The target is a DUF4375 domain-containing protein from a Marinimicrobia bacterium, possibly just one domain of it.

Target sequence: MKKLIPILLTSFLCAQSGLSPVVAYWKTLNSSEKETFLFSYLTQVYETHTELKNSVGYGGFTEWYYNNRAELVYGIFDKLEDIKLSDLSKWVDEFYSYGEYANKPFFEALEFAYRFADAEGGSMYEKYENLKFEQIKPKSD

Starting minibinder sequence: FEEEEEKREEFIKRIFLTFEEYASFLFSELQQFHKSGSISDKDYKIAYSIIKRAFSNFLKALSR

All structures here are computed, as is every verdict on whether a change helps, hurts or preserves binding; nothing is measured.

## Design 1

The E6K+R14E variant is predicted to keep the binding strength of the starting design. Both changes reverse a charge on the binder's first helix. Position 6 stays clear of the target, and Glu14 gives up only Arg14's glancing contact with the target's Cys14 and Ala24, so there seems little to lose. The starting design remains the running best.

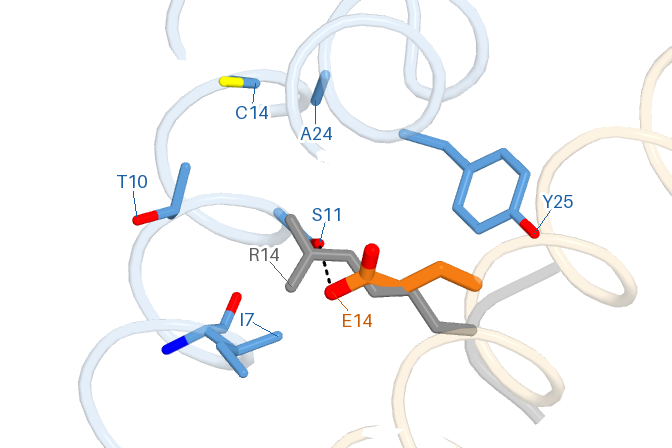
R14E near the target's Cys14 and Ala24, with the old side chain gray, the new one orange and target residues blue. Only one of the repeated predictions is pictured each time, with dashes for its possible hydrogen bonds; the text goes by what most predictions agree on, which may be fewer bonds.

## Design 2

With E10P+F33P, the predicted hold on the target is far looser, and no reliable complex emerges. The binder's Glu10 has no lasting contact to give up, but Phe33 lies against the target's Gly60, Phe61 and Trp64. Losing that ring could be costly, as could putting two prolines, which lack a backbone NH, into the first helix.

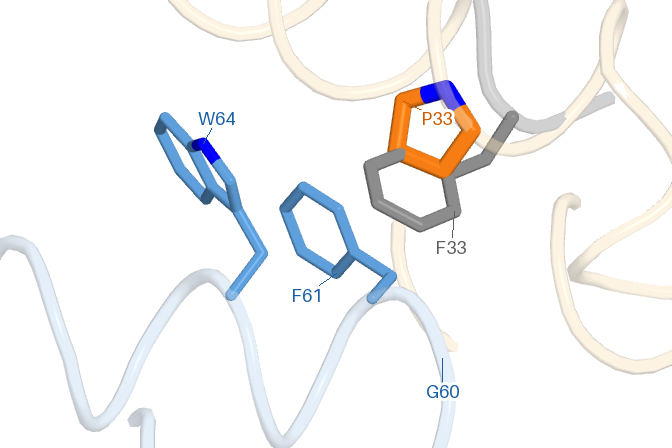
F33P laid onto the earlier pose, beside the target's Gly60, Phe61 and Trp64.

## Design 3

R14I+Y22P+R53K is expected to bind about as well as the running best. The binder's Tyr22 hydrogen-bonds to the target's Tyr41 and Arg69, whereas Pro22 only grazes Tyr41. Lys53 drops Arg53's salt bridge to the target's Glu51, Ile14 makes no lasting contact, and the binder shifts, taking its Phe11 off the target's Tyr25. The contacts don't explain why these losses are tolerated.

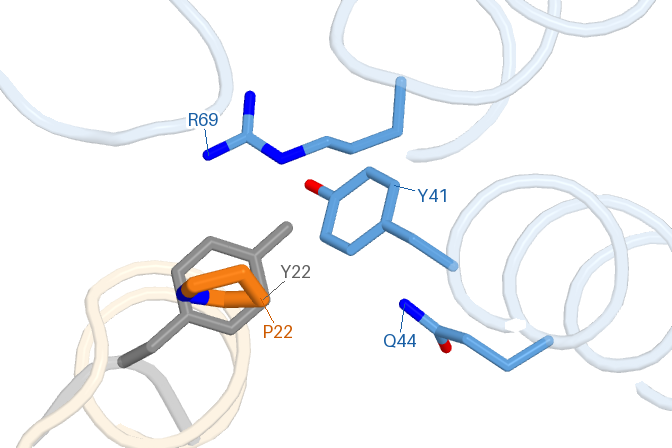
Y22P beside the target's Tyr41, Gln44 and Arg69.

## Design 4

In the L26E+L30I variant, the modelled interaction is weakened. The binder's Glu26 keeps leucine's contacts with the target's Trp64 and Tyr65 and adds a salt bridge to Arg69, while Ile30 still meets the target's Phe61. The pose moves, however, and the binder's Ile15 leaves the target's Tyr25 for Pro21, which Thr18 no longer reaches. A carboxylate may sit poorly against aromatic rings, though the branched Ile30 could also be responsible.

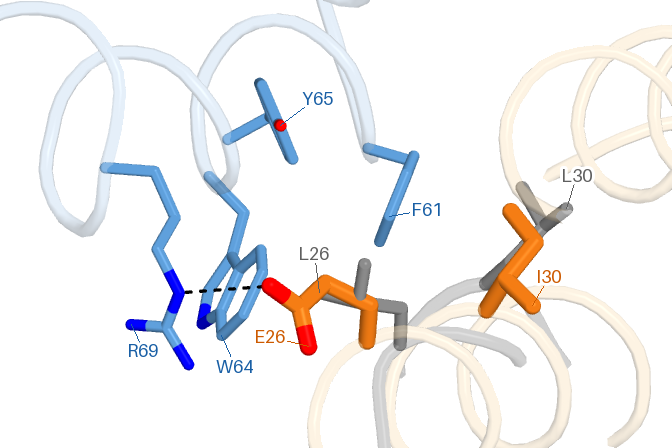
L26E+L30I among the target's Phe61, Trp64, Tyr65 and Arg69.

## Design 5

Y22E+L30Q loses predicted strength against the running best. In a shifted pose, the binder's Glu22 retains the hydrogen bond to the target's Tyr41 and makes a salt bridge with Arg69. Gln30 still touches the target's Phe61, but offers the ring a polar amide in place of leucine's hydrocarbon. This design alone cannot separate the two effects.

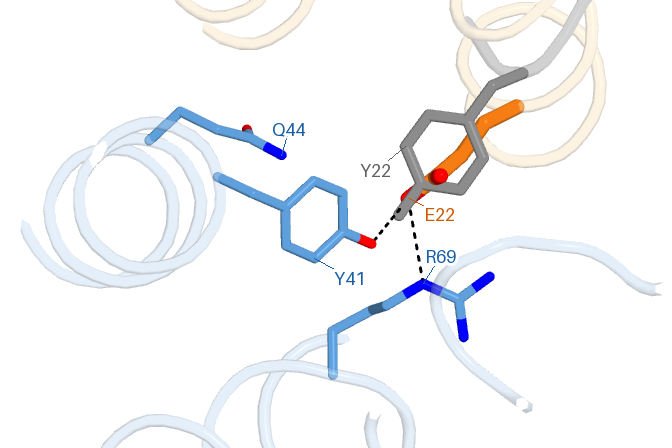
Y22E beside the target's Tyr41, Gln44 and Arg69.

## Design 6

E10L+L17E+I51T leaves the computed hold far looser, with no trustworthy placement of the binder. Of the original residues, only Ile51, on the second helix, engages the target, at Phe61. A smaller, polar threonine may cover that ring badly, although the other changes could disturb the binder's own fold.

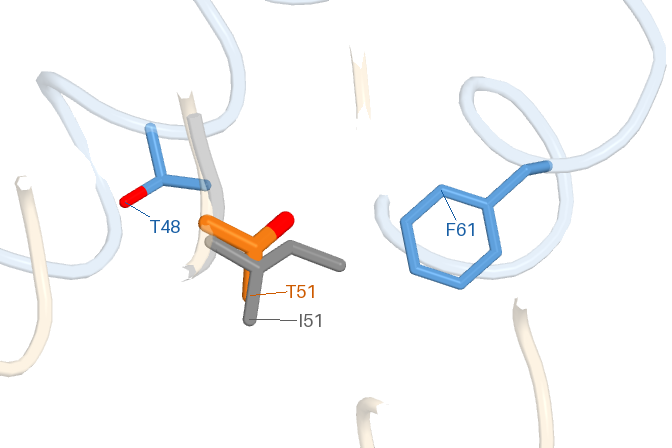
I51T near the target's Thr48 and Phe61.

## Design 7

Y22E on its own is predicted to bind better, and becomes the running best. The pose adjusts, and as in design 5, glutamate keeps tyrosine's hydrogen bond to the target's Tyr41 while turning the hydrogen bond with Arg69 into a salt bridge. A negative charge seems well suited to that pair. Since design 5 differs only by L30Q, its loss can now be assigned to the glutamine.

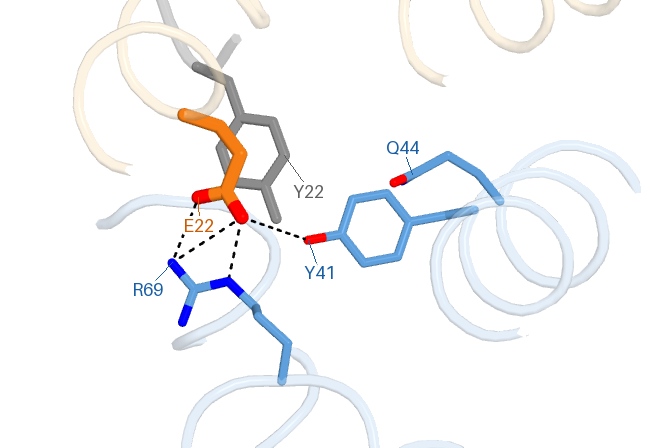
Y22E with the target's Tyr41, Gln44 and Arg69.

## Design 8

In E20D+E29Q, the modelled interaction is preserved. The binder's Gln29 rests on the target's Trp64 just as Glu29 does, suggesting that this contact needs no charge. The binder shifts, bringing Asp20 to the target's Val22 and Glu22 more fully against Tyr41. Meanwhile its Phe11 and Ile15 leave the target's Tyr25 and Thr18 leaves Val22, so gains and losses may cancel.

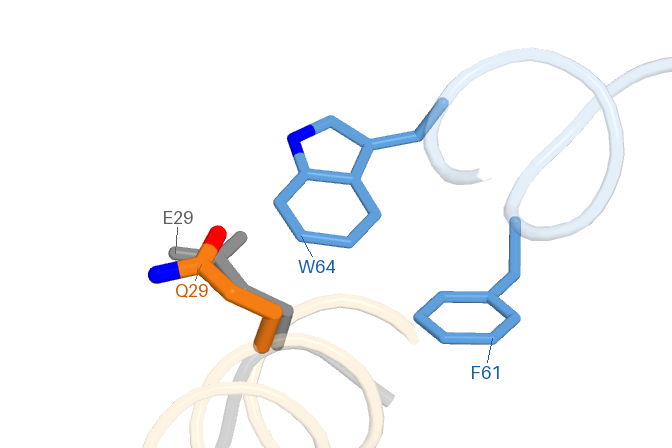
E29Q beside the target's Phe61 and Trp64.

## Design 9

The F19W+E22Y+E29I variant is predicted to lose strength against the running best. The binder's Phe19 sits against the target's Phe37 and Tyr41, but the bulkier Trp19 finds no lasting partner as the pose moves. Restored Tyr22 makes neither of glutamate's polar contacts, and the binder's Phe25 also leaves the target's Arg69. Ile29 reaches the target's Phe61 as well as Trp64, apparently too little to compensate.

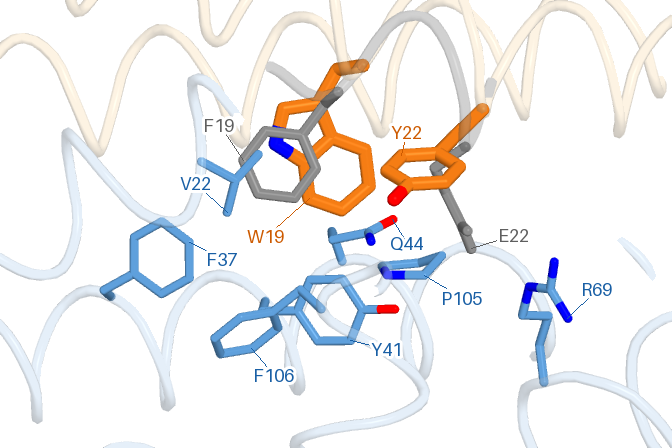
E22Y and F19W near the target's Val22, Phe37, Tyr41 and Arg69.

## Design 10

With F16R+F25E+F55W, the computed hold is neither tighter nor looser. The binder's Phe25 lies across the target's Trp64 and Arg69; Glu25 trades this for a salt bridge to Arg69, while Glu22 loses its own. The arginine appears simply to change partners. Arg16 stays off the target, and Trp55 only brushes its Tyr41 and Gln44.

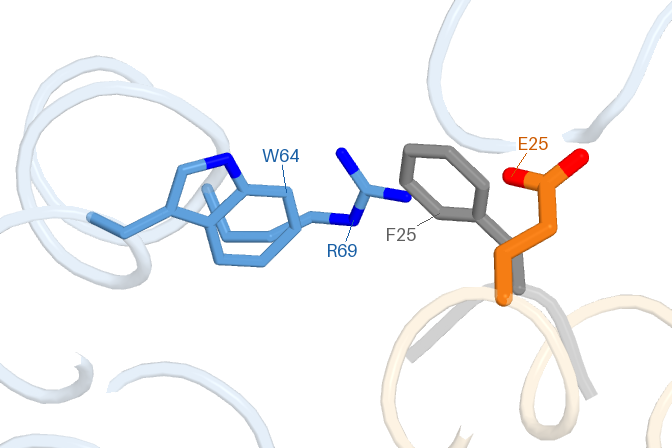
F25E beside the target's Trp64 and Arg69.

## Design 11

F25M+L30F+F55S is expected to bind far worse, and yields no credible complex. The binder's Phe25 proved replaceable in design 10, and Phe55 only skims the target's Gln44. That raises suspicion of Phe30, which may be too large for leucine's place against the target's Phe61. Ser55 could also weaken the binder's fold, so the cause remains uncertain.

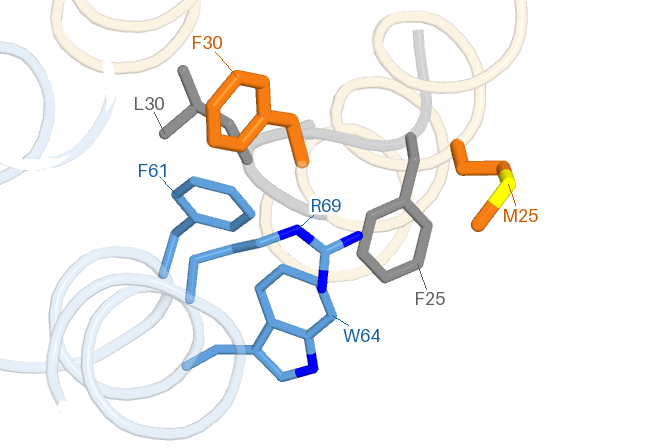
F25M+L30F near the target's Phe61, Trp64 and Arg69.

## Design 12

In F25E+F58P, the predicted interaction is greatly weakened. Glu25 again pairs with the target's Arg69, as in the tolerated design 10, which points toward the proline. The binder's Phe58 nestles among the target's Phe37, Ser40, Tyr41 and Gln44, whereas Pro58 offers only a backbone hydrogen bond to Ser40. The binder's Leu62 also loses the target's Phe37, and new contacts from Phe11 do not rescue the design. Both the missing ring and a disturbed second helix probably matter.

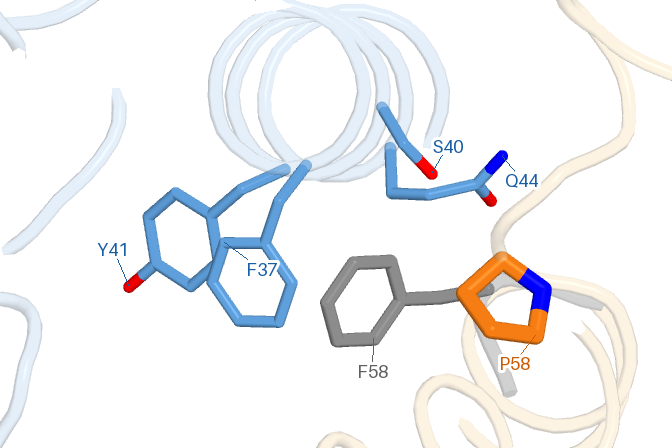
F58P among the target's Phe37, Ser40, Tyr41 and Gln44.

## Design 13

R8Q+L26V+A54H gains predicted strength and takes over as the running best. The binder's Ala54 hardly reaches the target's Gln44 and Thr48, but His54 lies against Glu47 and Thr48 and hydrogen-bonds to Glu51. Val26 keeps the target's Tyr65 while releasing Trp64, and position 8 stays out of contact. The binder's Phe19, Glu22 and Glu29 also gain packing with the target's Val22, Tyr41 and Phe61, respectively. Histidine filling a polar gap is an appealing explanation, but the smaller valine may also improve the seating.

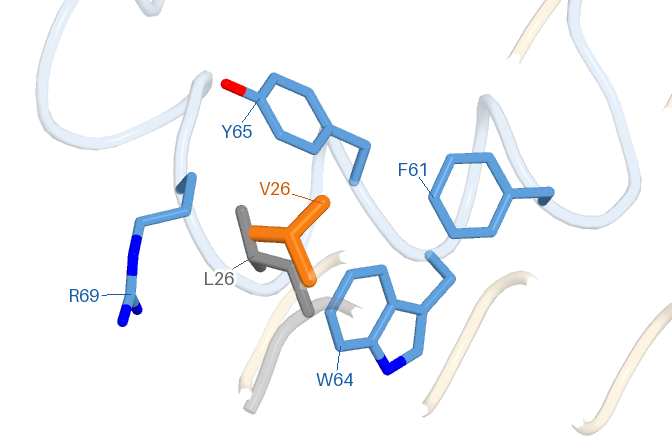
L26V among the target's Phe61, Trp64, Tyr65 and Arg69.

## Design 14

F11W+V26D+F55S loosens the modelled hold. The binder's Asp26 exchanges valine's contact with the target's Tyr65 for Trp64 and a salt bridge to Arg69. As the pose shifts, Glu22 loses its own bridge and its packing with the target's Tyr41, though it gains a hydrogen bond to the backbone of Phe106. Trp11 and Ser55 touch the target only lightly. Together with design 4, this suggests that an acid suits position 26 poorly, though neither design isolates it.

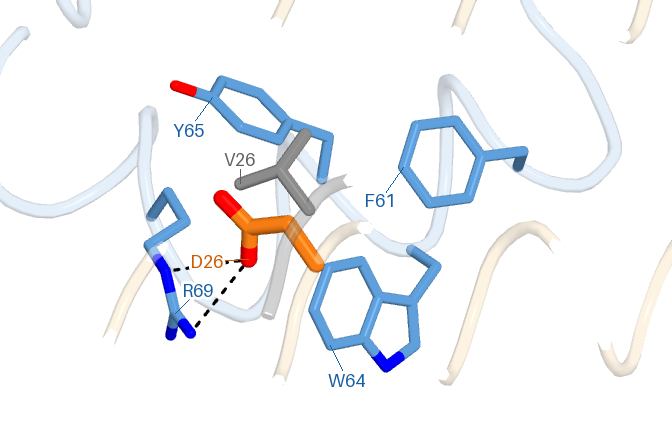
V26D among the target's Phe61, Trp64, Tyr65 and Arg69.

## Design 15

The E4D variant is predicted to bind about the same as the running best. This shortens an acidic side chain near the binder's N-terminus, and neither version engages the target.

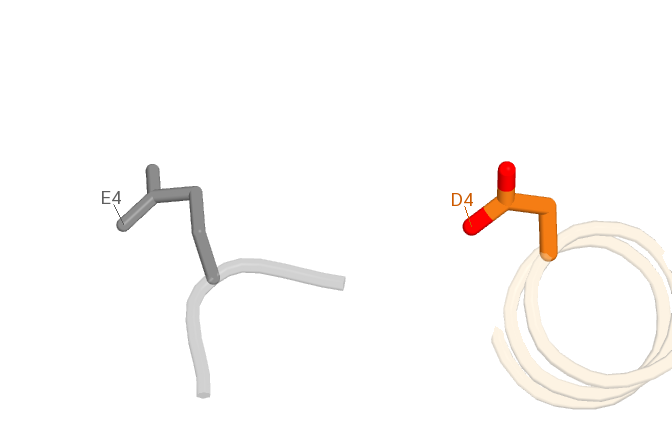
E4D, with the old binder laid onto the new pose and no target residue close enough to draw.

## Design 16

With E10R, the computed interaction is preserved. Neither glutamate nor arginine at the binder's position 10 makes lasting contact with the target, which probably explains why reversing the charge matters so little.

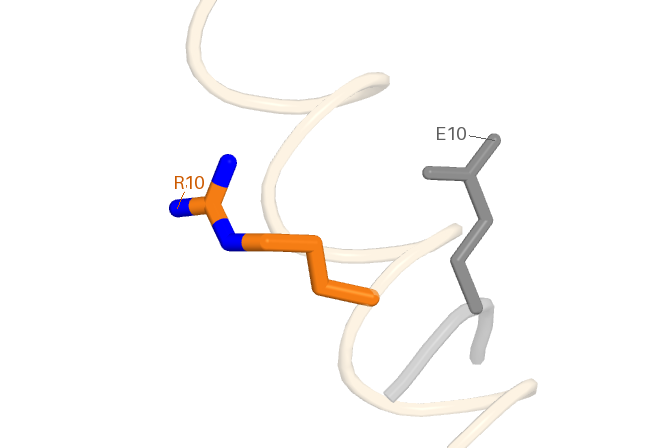
E10R, with the old binder laid onto the new pose and no target residue near enough to show.

## Design 17

I15M+E20D gains predicted strength over the running best and replaces it. The binder's Met15 meets the target's Tyr25, as isoleucine does, and position 20 has no lasting contact before or after. A flexible methionine may fit the ring better, but the contacts don't explain the gain, and neither change is tested alone.

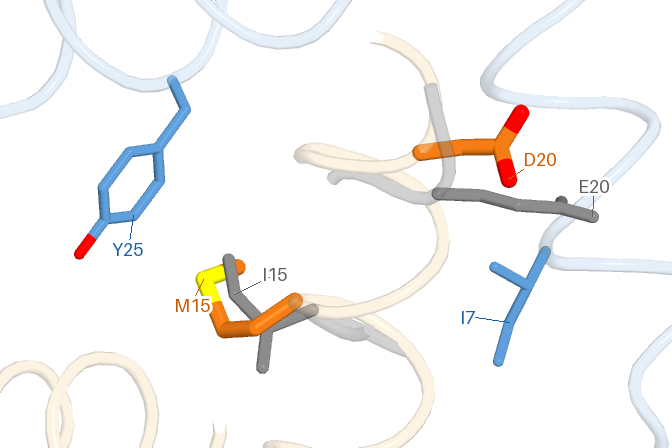
I15M+E20D, with the target's Ile7 and Tyr25.

## What the target wants

Design 17 is the best overall, carrying R8Q+I15M+E20D+Y22E+L26V+A54H. It has a confidently modelled interface and is predicted to bind far better than the start.

Final sequence: FEEEEEKQEEFIKRMFLTFDEEASFVFSELQQFHKSGSISDKDYKIAYSIIKRHFSNFLKALSR

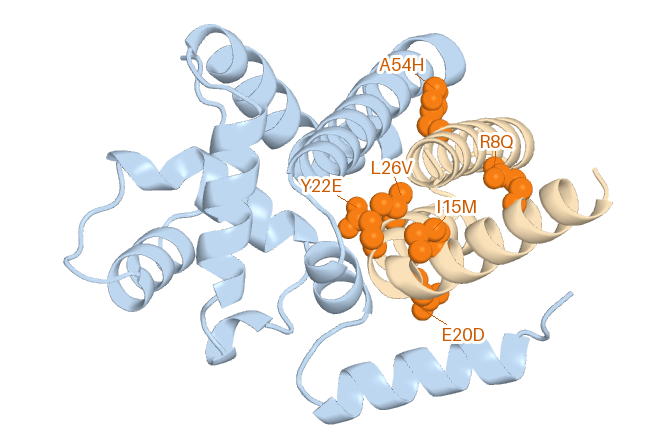
The final complex, with the target pale blue, the binder pale orange and side chains that differ from the start as orange spheres.

The predictions favor two intact helices presenting hydrophobic side chains to the target's aromatic residues. The binder's Leu30, Phe33 and Ile51 cover the target's Phe61, with Phe33 and Phe25 against Trp64 and Val26 against Tyr65. Its Phe19, Phe58 and Leu62 gather around the target's Phe37, while Met15 meets Tyr25 and Ile50 meets Thr48, Glu51 and Leu52.

Among polar contacts, the clearest predicted benefit is a glutamate at binder position 22, facing the target's Tyr41 and Arg69. A histidine at 54 reaching the target's Glu51 also looks favorable, although it arrives with other changes. Extra acids near the target's Arg69 bring no evident gain, and binder positions 4, 6, 10 and 14 tolerate different charged residues.

The predictions argue most directly against glutamine at 30. With less certainty, because the changes come in groups, they also disfavor phenylalanine at 30, acids at 26, tryptophan at 19, threonine at 51, and proline in place of Phe33 or Phe58.